Side-chain substitutions in a nanobody against a TPM domain-containing protein

Our target was a TPM domain-containing protein from Bdellovibrionota, possibly a single domain of it: MRSPKVEGASEEHEPTPILRALRFVAKKSTGEVRVHVSRDRFEKDPMGTALRLFEEFGMTRTTDRNAVLVYLNRATRRFAVIADEGVHRAVGQKYWDGLAANFSEDLRGTHFENAIALLVFSVGTTLAKKFPRD

Our starting binder was a nanobody of 121 residues: QVQLVESGGGLVQAGGSLRLSCAASGRIVRGLSMGWFRQAPGKEREFVAVVYSSDGSTDYAHSVKGRFTISRDNAKNTVYLQMNSLKPEDTAVYYCAVLGLFSPKGTSDYWGQGTQVTVSS

A model of the two together, with the target as the first chain:
């Protein structure tokens, strides 16, 4: 029988699906993926917030212009994704359209957090292929 | 914080030319790539052209290669789409936008209002 302490400790020792995906990207790619989580229930413009954060984090400064910001607001359950131009060069617009469609489908079929983790992993495998760390 | 205003659309006969402009404002627009998209009645929005911010290079949808030219005037913070040899299938609302952005909702504020292009046969 699990106690609350054991369950909490197990969750703290095991990375979340999102963190697992981020570690994969960091290991396999020179591209950067950041996930920024907000709880601001008064936020009205998730894309504007993401753009401001992209600038404040200096995310256009990678050598290959290959950073991706995934912004999510848990209070409003809205999200935005910003990919720098090097990613677009490597994959083209069709990739992004497909990613958005898959994410919308995942949102219908699984928990919000798992859908975000799948998004990060999908982007990460693409970055690993197009911008390998080796 | 980003504001995009398209202009230059109109009615033109097949074979004709139009030049679209997109005036951009906002503190991050200079560091980001800009593009043109279009949406015909009853169709999904499709990519047309991009000009990349790092080196000014360009890319095009296959359907417009050789006929359309995208360019950017950094001093005016303006992106242009020169459209030559226009065809009726180019009829659409044309939007300019910052590339690399997506969300299930709320992207309309980071696209211009659109400018109508109608090509008569």
């Amino acid at each position: 029988m699990r106690s609350p302490k054991v369950e909490g400790a197990s969750e703290e020792h095991e990375p979340t699906p999102i963190l697992r995906a981020l570690r994969f990207v960091a290991k396999k790619s020179t591209g950067e993926v950041r996930v920024h989580v907000s709880r601001d229930r008064f936020e009205k413009d998730p894309m504007g917030t993401a753009l401001r954060l992209f600038e404040e984090f200096g995310m256009t400064r990678t050598t290959d212009r290959n950073a991706v910001l995934v912004y999510l607001n848990r209070a409003t359950r809205r999200f935005a994704v910003i990919a720098d131009e090097g990613v677009h060069r490597a994959v083209g617009q069709k990739y992004w359209d497909g990613l958005a469609a898959n994410f919308s489908e995942d949102l219908r079929g699984t928990h919000f957090e798992n859908a975000i983790a799948l998004l990060v992993f999908s982007v990460g495998t693409t970055l690993a292929k197009k911008f390998p760390r080796d | 914080q980003v504001q995009l205003v398209e202009s230059g659309g109109g009615l033109v006969q097949a074979g004709g030319s139009l030049r679209l402009s997109c005036a951009a404002s906002g503190r991050i627009v200079r560091g980001l790539s800009m593009g043109w998209f279009r949406q015909a009645p009853g169709k999904e929005r499709e990519f047309v052209a991009v000009v990349y911010s790092s080196d000014g290079s360009t890319d095009y949808a296959h359907s417009v290669k050789g006929r359309f030219t995208i360019s950017r005037d950094n001093a005016k913070n303006t992106v242009y789409l020169q459209m030559n040899s226009l065809k009726p299938e180019d009829t659409a609302v044309y939007y300019c936008a910052v590339l690399g952005l997506f969300s299930p909702k709320g992207t309309s504020d980071y696209w211009g209002q659109g400018t109508q292009v109608t090509v008569s046969s």

Let us begin with the site. The target offered a strand running from R78 to A83, with helices nearby carrying M47, L51 and F54, then E85, H88 and R89, and then W96. The nanobody laid its CDR3 loop along the strand, set CDR2 against target E85 and R89, and reached target L51 and R65 with CDR1. Every structure and binding change that follows was predicted by computation, and none was observed in an experiment.

1. We start with S54D/L99F. Binder S54, in CDR2, hydrogen-bonded to target E85 and R89, and binder L99, in CDR3, rested against target H88. The pair appeared to impair predicted binding severely, and the starting design stayed. No reliable bound structure emerged. An aspartate beside E85 may have been repelled, though the bulkier phenylalanine could share the blame.

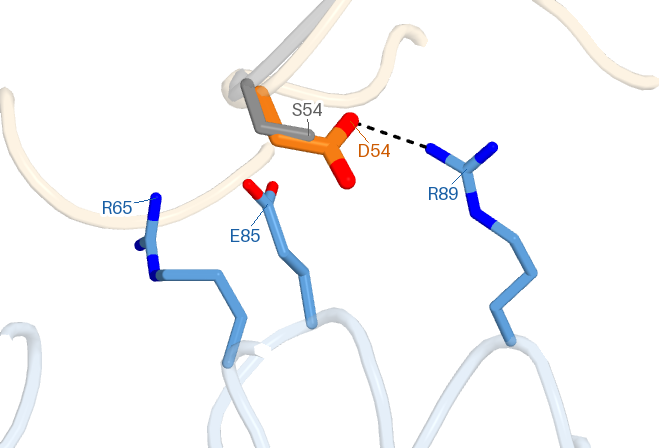
S54D is shown near target R65, E85 and R89, with the old side chain gray, the new one orange and target residues blue. Here and below, any dashes link polar atoms that lie close in one sampled model; the description keeps to bonds found in a majority of the models.

2. Next came V50I, at a CDR2 valine that only grazed target H88. With V50I in place, the modelled nanobody engaged the target worse than the starting design did, so the valine remained. The isoleucine packed against H88, while the binder's framework residue F47 lost its contact there. That exchange does not by itself explain the decline.

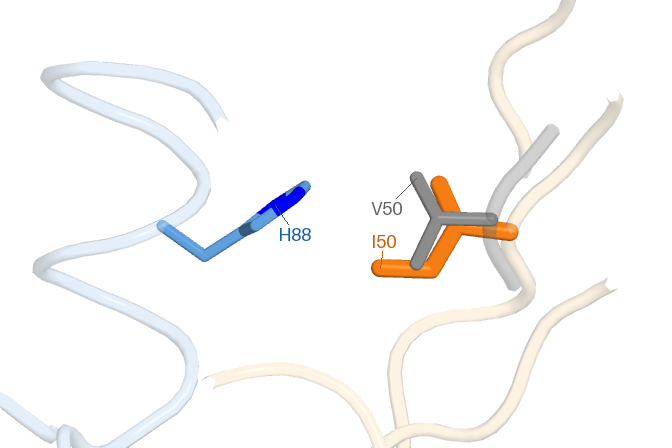
V50I is shown beside target H88.

3. Now consider Y52D/T107A. Binder Y52, in CDR2, lay against target E85 and R89 and hydrogen-bonded to H88, whereas binder T107, in CDR3, had no steady partner. When modelled, the pair appeared to weaken binding greatly, and it was dropped. The nanobody could not be placed with confidence. Trading a broad ring for a negative charge near E85 is a plausible cause, but neither substitution was tried alone.

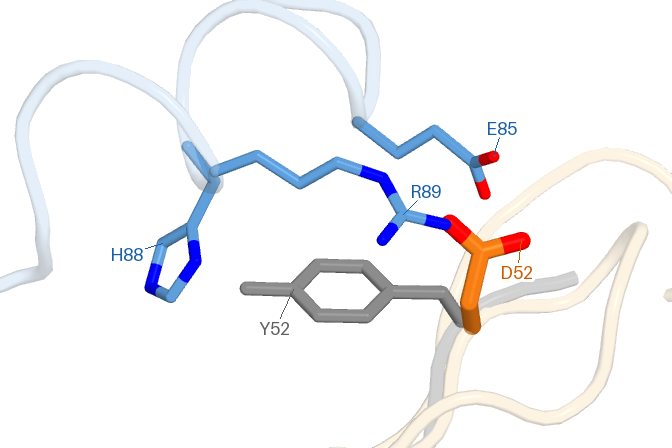
Y52D is laid onto the earlier design's pose, beside target E85, H88 and R89.

4. In L32S/S54L, the CDR1 leucine had brushed target L51 and T60, and the CDR2 serine had hydrogen-bonded to target E85 and R89. Set against the starting design, this candidate was far inferior in predicted binding and was discarded. It gave no dependable complex. Leucine cannot make the hydrogen bonds of a hydroxyl, and serine at 32 may also have loosened its loop.

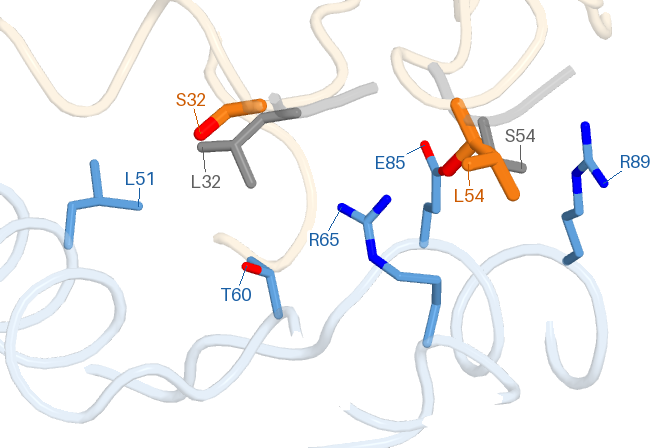
L32S and S54L are shown with target L51, T60, R65, E85 and R89.

5. We turn to G31R/L99M. Binder G31, in CDR1, hydrogen-bonded through its backbone to target R65, and binder L99 touched target H88. The change increased predicted affinity, and this became the best design so far. The arginine kept the backbone bond, packed against target T60 and hydrogen-bonded to its side chain and backbone, despite lying near the like charge of R65. The methionine still met H88, while binder F47 left it and binder V2 gained target L51. The T60 contacts offer a likely reason, although the methionine may have contributed.

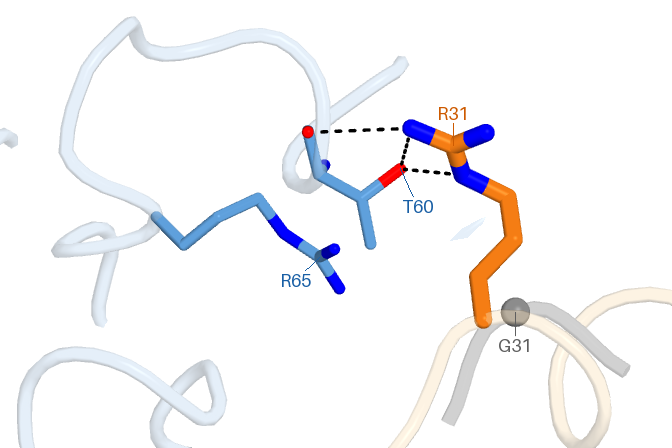
G31R is shown with target T60 and R65.

6. On that new background came L32F/S57Y. Binder L32 lightly touched target L51, F54, T60, D84 and E85, and binder S57, in CDR2, hydrogen-bonded to target R89. The prediction was impaired binding, so neither was kept. The phenylalanine packed against target L51, F54 and I82, and the tyrosine against R89. However, binder positions 54 and 57 lost their hydrogen bonds to R89, and binder V2 and Y110 lost packing, so the larger rings may have displaced their neighbours.

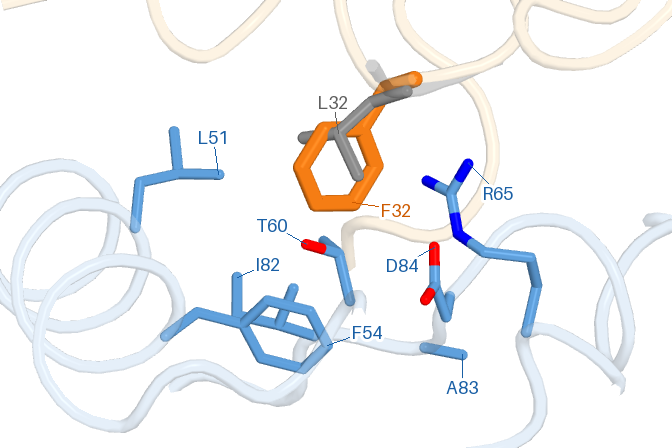
L32F is shown among target residues including L51, F54, T60 and I82.

7. F102R/Y110L replaced two CDR3 aromatics. Binder F102 packed against target F79, V81, W96, L99 and A100 and paired its backbone with V81. Binder Y110 lay against target D45, M47, G48 and L51, hydrogen-bonding to D45 and the G48 backbone. The substitutions appeared to impair computed binding and were set aside. The arginine retained only the backbone bond, and the leucine only contact with M47. Lost packing and a charge at a hydrophobic patch probably both counted.

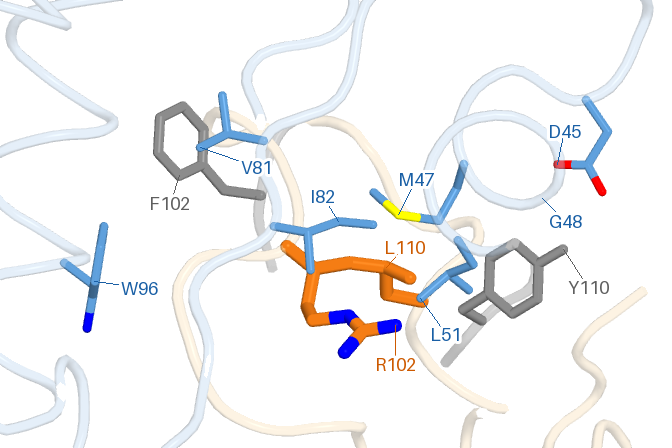
F102R and Y110L are shown with target residues including D45, M47, L51, V81 and W96.

8. Take R31F/Y52L next. Binder R31 held target T60 and R65, and binder Y52 met target E85, H88 and R89. With both substitutions in place, the target was predicted to be engaged far worse than by the best design so far, which stood. The new residues kept the packing partners but made no side-chain hydrogen bonds, and binder S57 lost its bond to R89. This suggests that packing alone served these polar surfaces poorly.

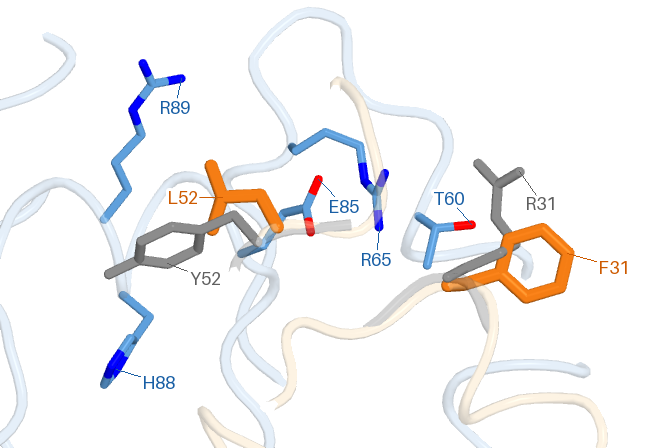
R31F and Y52L are shown with target T60, R65, E85, H88 and R89.

9. R31L/F102G removed the arginine at target T60 and the ring at the target's V81 and W96 patch. In the model, this appeared to damage binding badly, and it was not carried forward. The nanobody sat differently, with its leucine against target F54, D84 and E85 and its glycine scarcely reaching the W96 helix. Either removal could have cost an anchor, and glycine may also have made CDR3 more flexible.

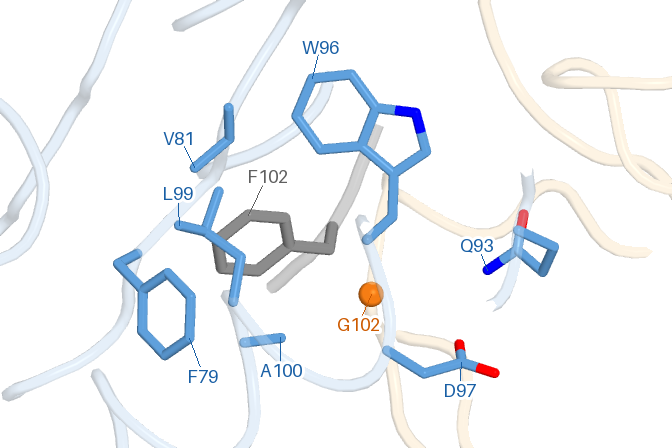
F102G is shown with target residues including F79, V81, W96 and A100.

10. L101D/T107V altered CDR3, where L101 nestled against target M47, L51 and I82 and T107 made no lasting contact. Compared with the best design so far, its predicted binding was far inferior, and it was rejected. No trustworthy arrangement was found. Burying a carboxylate among hydrophobic side chains is costly, which makes L101D the likelier culprit.

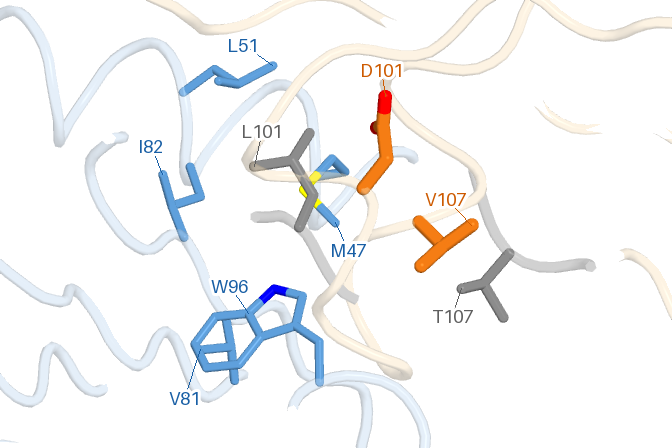
L101D and T107V are laid onto the earlier design's pose, with target M47, L51, V81, I82 and W96.

11. F102I stood alone, replacing the ring that touched target F79, V81, W96, L99 and A100. It increased the nanobody's predicted affinity and joined G31R/L99M in the best design so far. The isoleucine kept the backbone bond to V81 but packed only against V81 and W96. Hydrogen bonds from binder Y52 to target H88 and from binder S54 to target R89 also disappeared, so the contacts do not explain the gain. Perhaps a beta-branched residue suited the extended backbone while remaining hydrophobic.

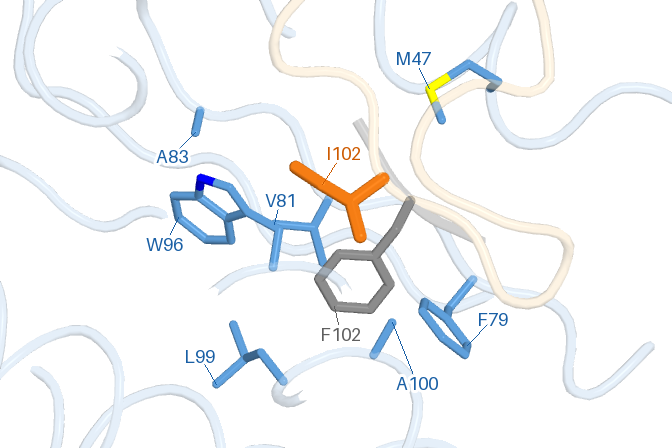
F102I is shown with target residues including F79, V81, W96 and A100.

12. K105R exchanged one positive residue for another at a CDR3 position without steady target contact. The model returned essentially unaltered binding, and the lysine stayed. The arginine found no steady partner either, which probably explains why it mattered so little.

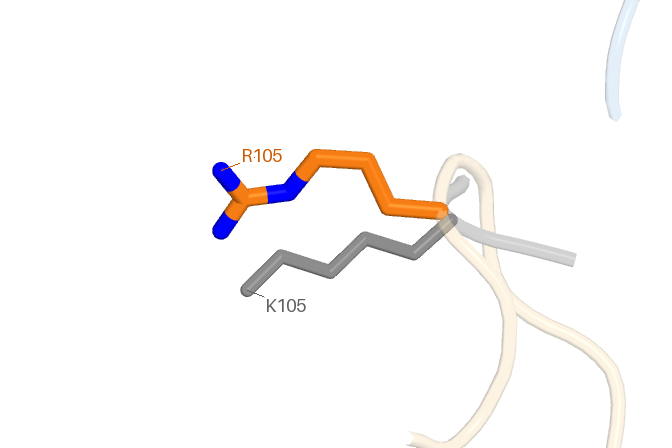
K105R is shown with no target residue close enough to be drawn.

13. Here L32F came by itself, at the leucine that skimmed target L51, F54, T60 and D84. It appeared to impair predicted binding and was not adopted. The ring again packed against target L51, F54 and I82, with no contact lost elsewhere. Added packing cannot account for a decline, but the ring may have been too bulky for this space.

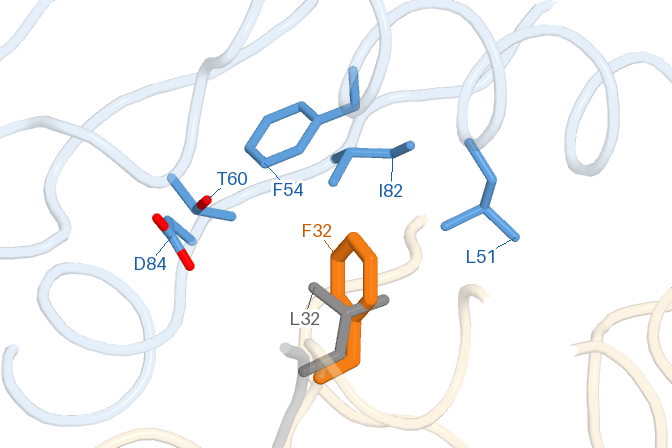
L32F is shown with target L51, F54, T60, I82 and D84.

14. L32F/K105R combined substitutions at that lightly touching leucine and the unengaged lysine. With both present, the modelled target was engaged worse than by the best design so far, which we kept. The phenylalanine made the same contacts as before, and the arginine made no steady ones. Given the two single substitutions, the phenylalanine was probably responsible.

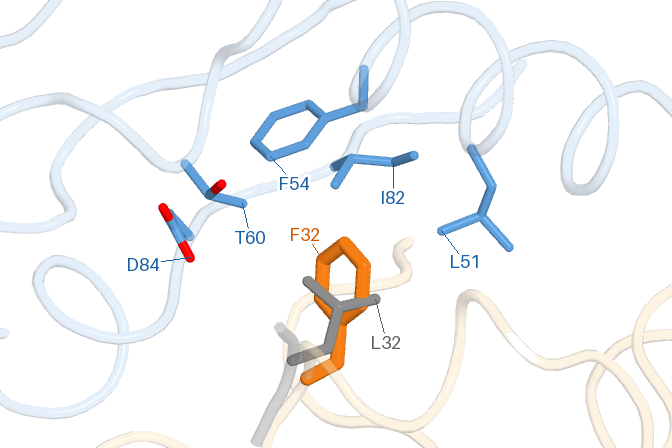
L32F in the paired candidate is shown with target L51, F54, T60, I82 and D84.

15. Now S33A/P104D. Binder S33, in CDR1, hydrogen-bonded to target E85, and binder P104, in CDR3, leaned on target F79. When modelled, the pair appeared to enhance binding, and both were carried forward. The alanine bonded to E85 through its backbone. The aspartate packed against target R78 and F79, formed a salt bridge with R78 and hydrogen-bonded to the F79 backbone. Binder I28 also gained target F54, although binder K105 now lay near the like charge of R78. Proline lacks an amide hydrogen, so replacing it plausibly allowed the new backbone pairing with F79, but the credit cannot be divided between the substitutions.

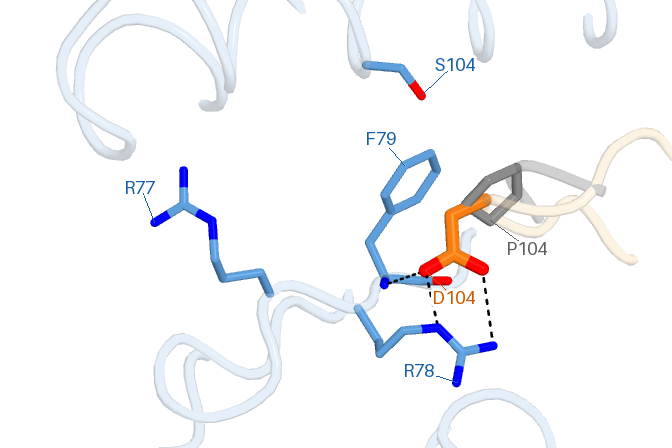
P104D is shown with target R77, R78, F79 and S104.

16. R31F/G100D changed the arginine that held target T60 and R65, and the CDR3 glycine whose backbone paired with target A83. Set against the best design so far, the candidate was far inferior in predicted binding and was dropped. No convincing complex formed. There may have been no room for an aspartate against the strand, and phenylalanine could not supply the arginine's hydrogen bond to T60.

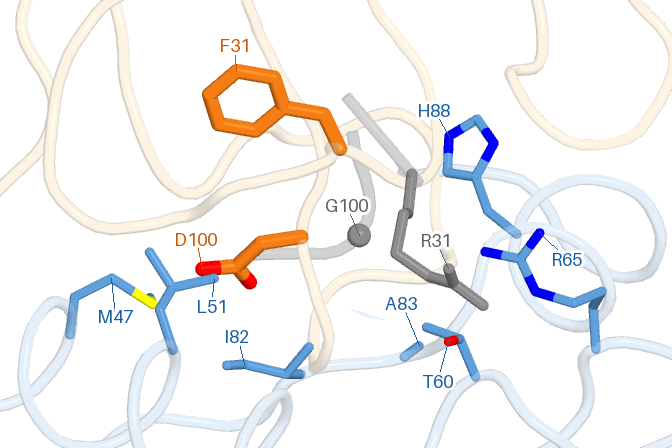
R31F and G100D are laid onto the earlier design's pose, with target residues including T60, R65, I82 and A83.

The best design overall was candidate 15, carrying G31R/S33A/L99M/F102I/P104D. It was predicted to bind far better than the start, with a confidently modelled interface, and its sequence was: QVQLVESGGGLVQAGGSLRLSCAASGRIVRRLAMGWFRQAPGKEREFVAVVYSSDGSTDYAHSVKGRFTISRDNAKNTVYLQMNSLKPEDTAVYYCAVMGLISDKGTSDYWGQGTQVTVSS

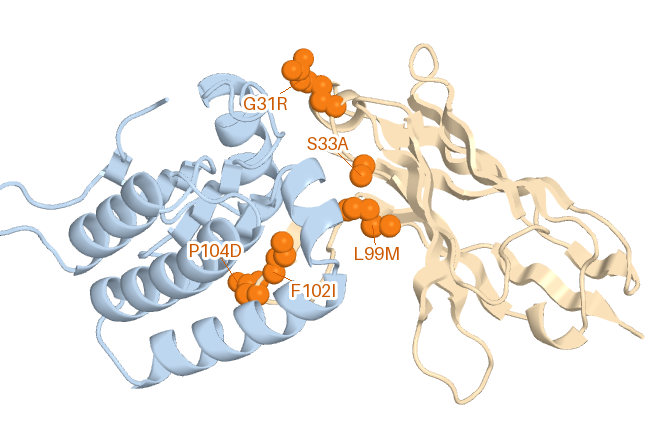
The whole final complex is shown with the target pale blue, the binder pale orange and the side chains that differ from the start as orange spheres.

So what did this target want from a binder? The predictions favored a CDR3 whose backbone paired with the target strand, joining binder positions 100, 102 and 104 to target A83, V81 and F79. Along it, they favored glycine at 100, a hydrophobic leucine at 101, isoleucine over phenylalanine at 102, and an aspartate at 104 facing target R78. Binder M99 covered target H88, and binder Y110 combined packing with hydrogen bonds around target D45 and M47.

On the polar side, the favored design had arginine at 31 reaching target T60, alanine at 33, and binder Y52, S54, D55 and S57 around target E85 and R89. Of the retained substitutions, only F102I was isolated, so the others are supported as pairs.

The predictions argued against extra bulk at binder positions 32 and 50, even where it added contact. With the caution that paired substitutions require, they also argued against acidic residues at 52, 54, 100 and 101, against charge or a missing side chain at 102, and against purely hydrophobic replacements for the hydrogen-bonding side chains at 31, 52, 54 and 110.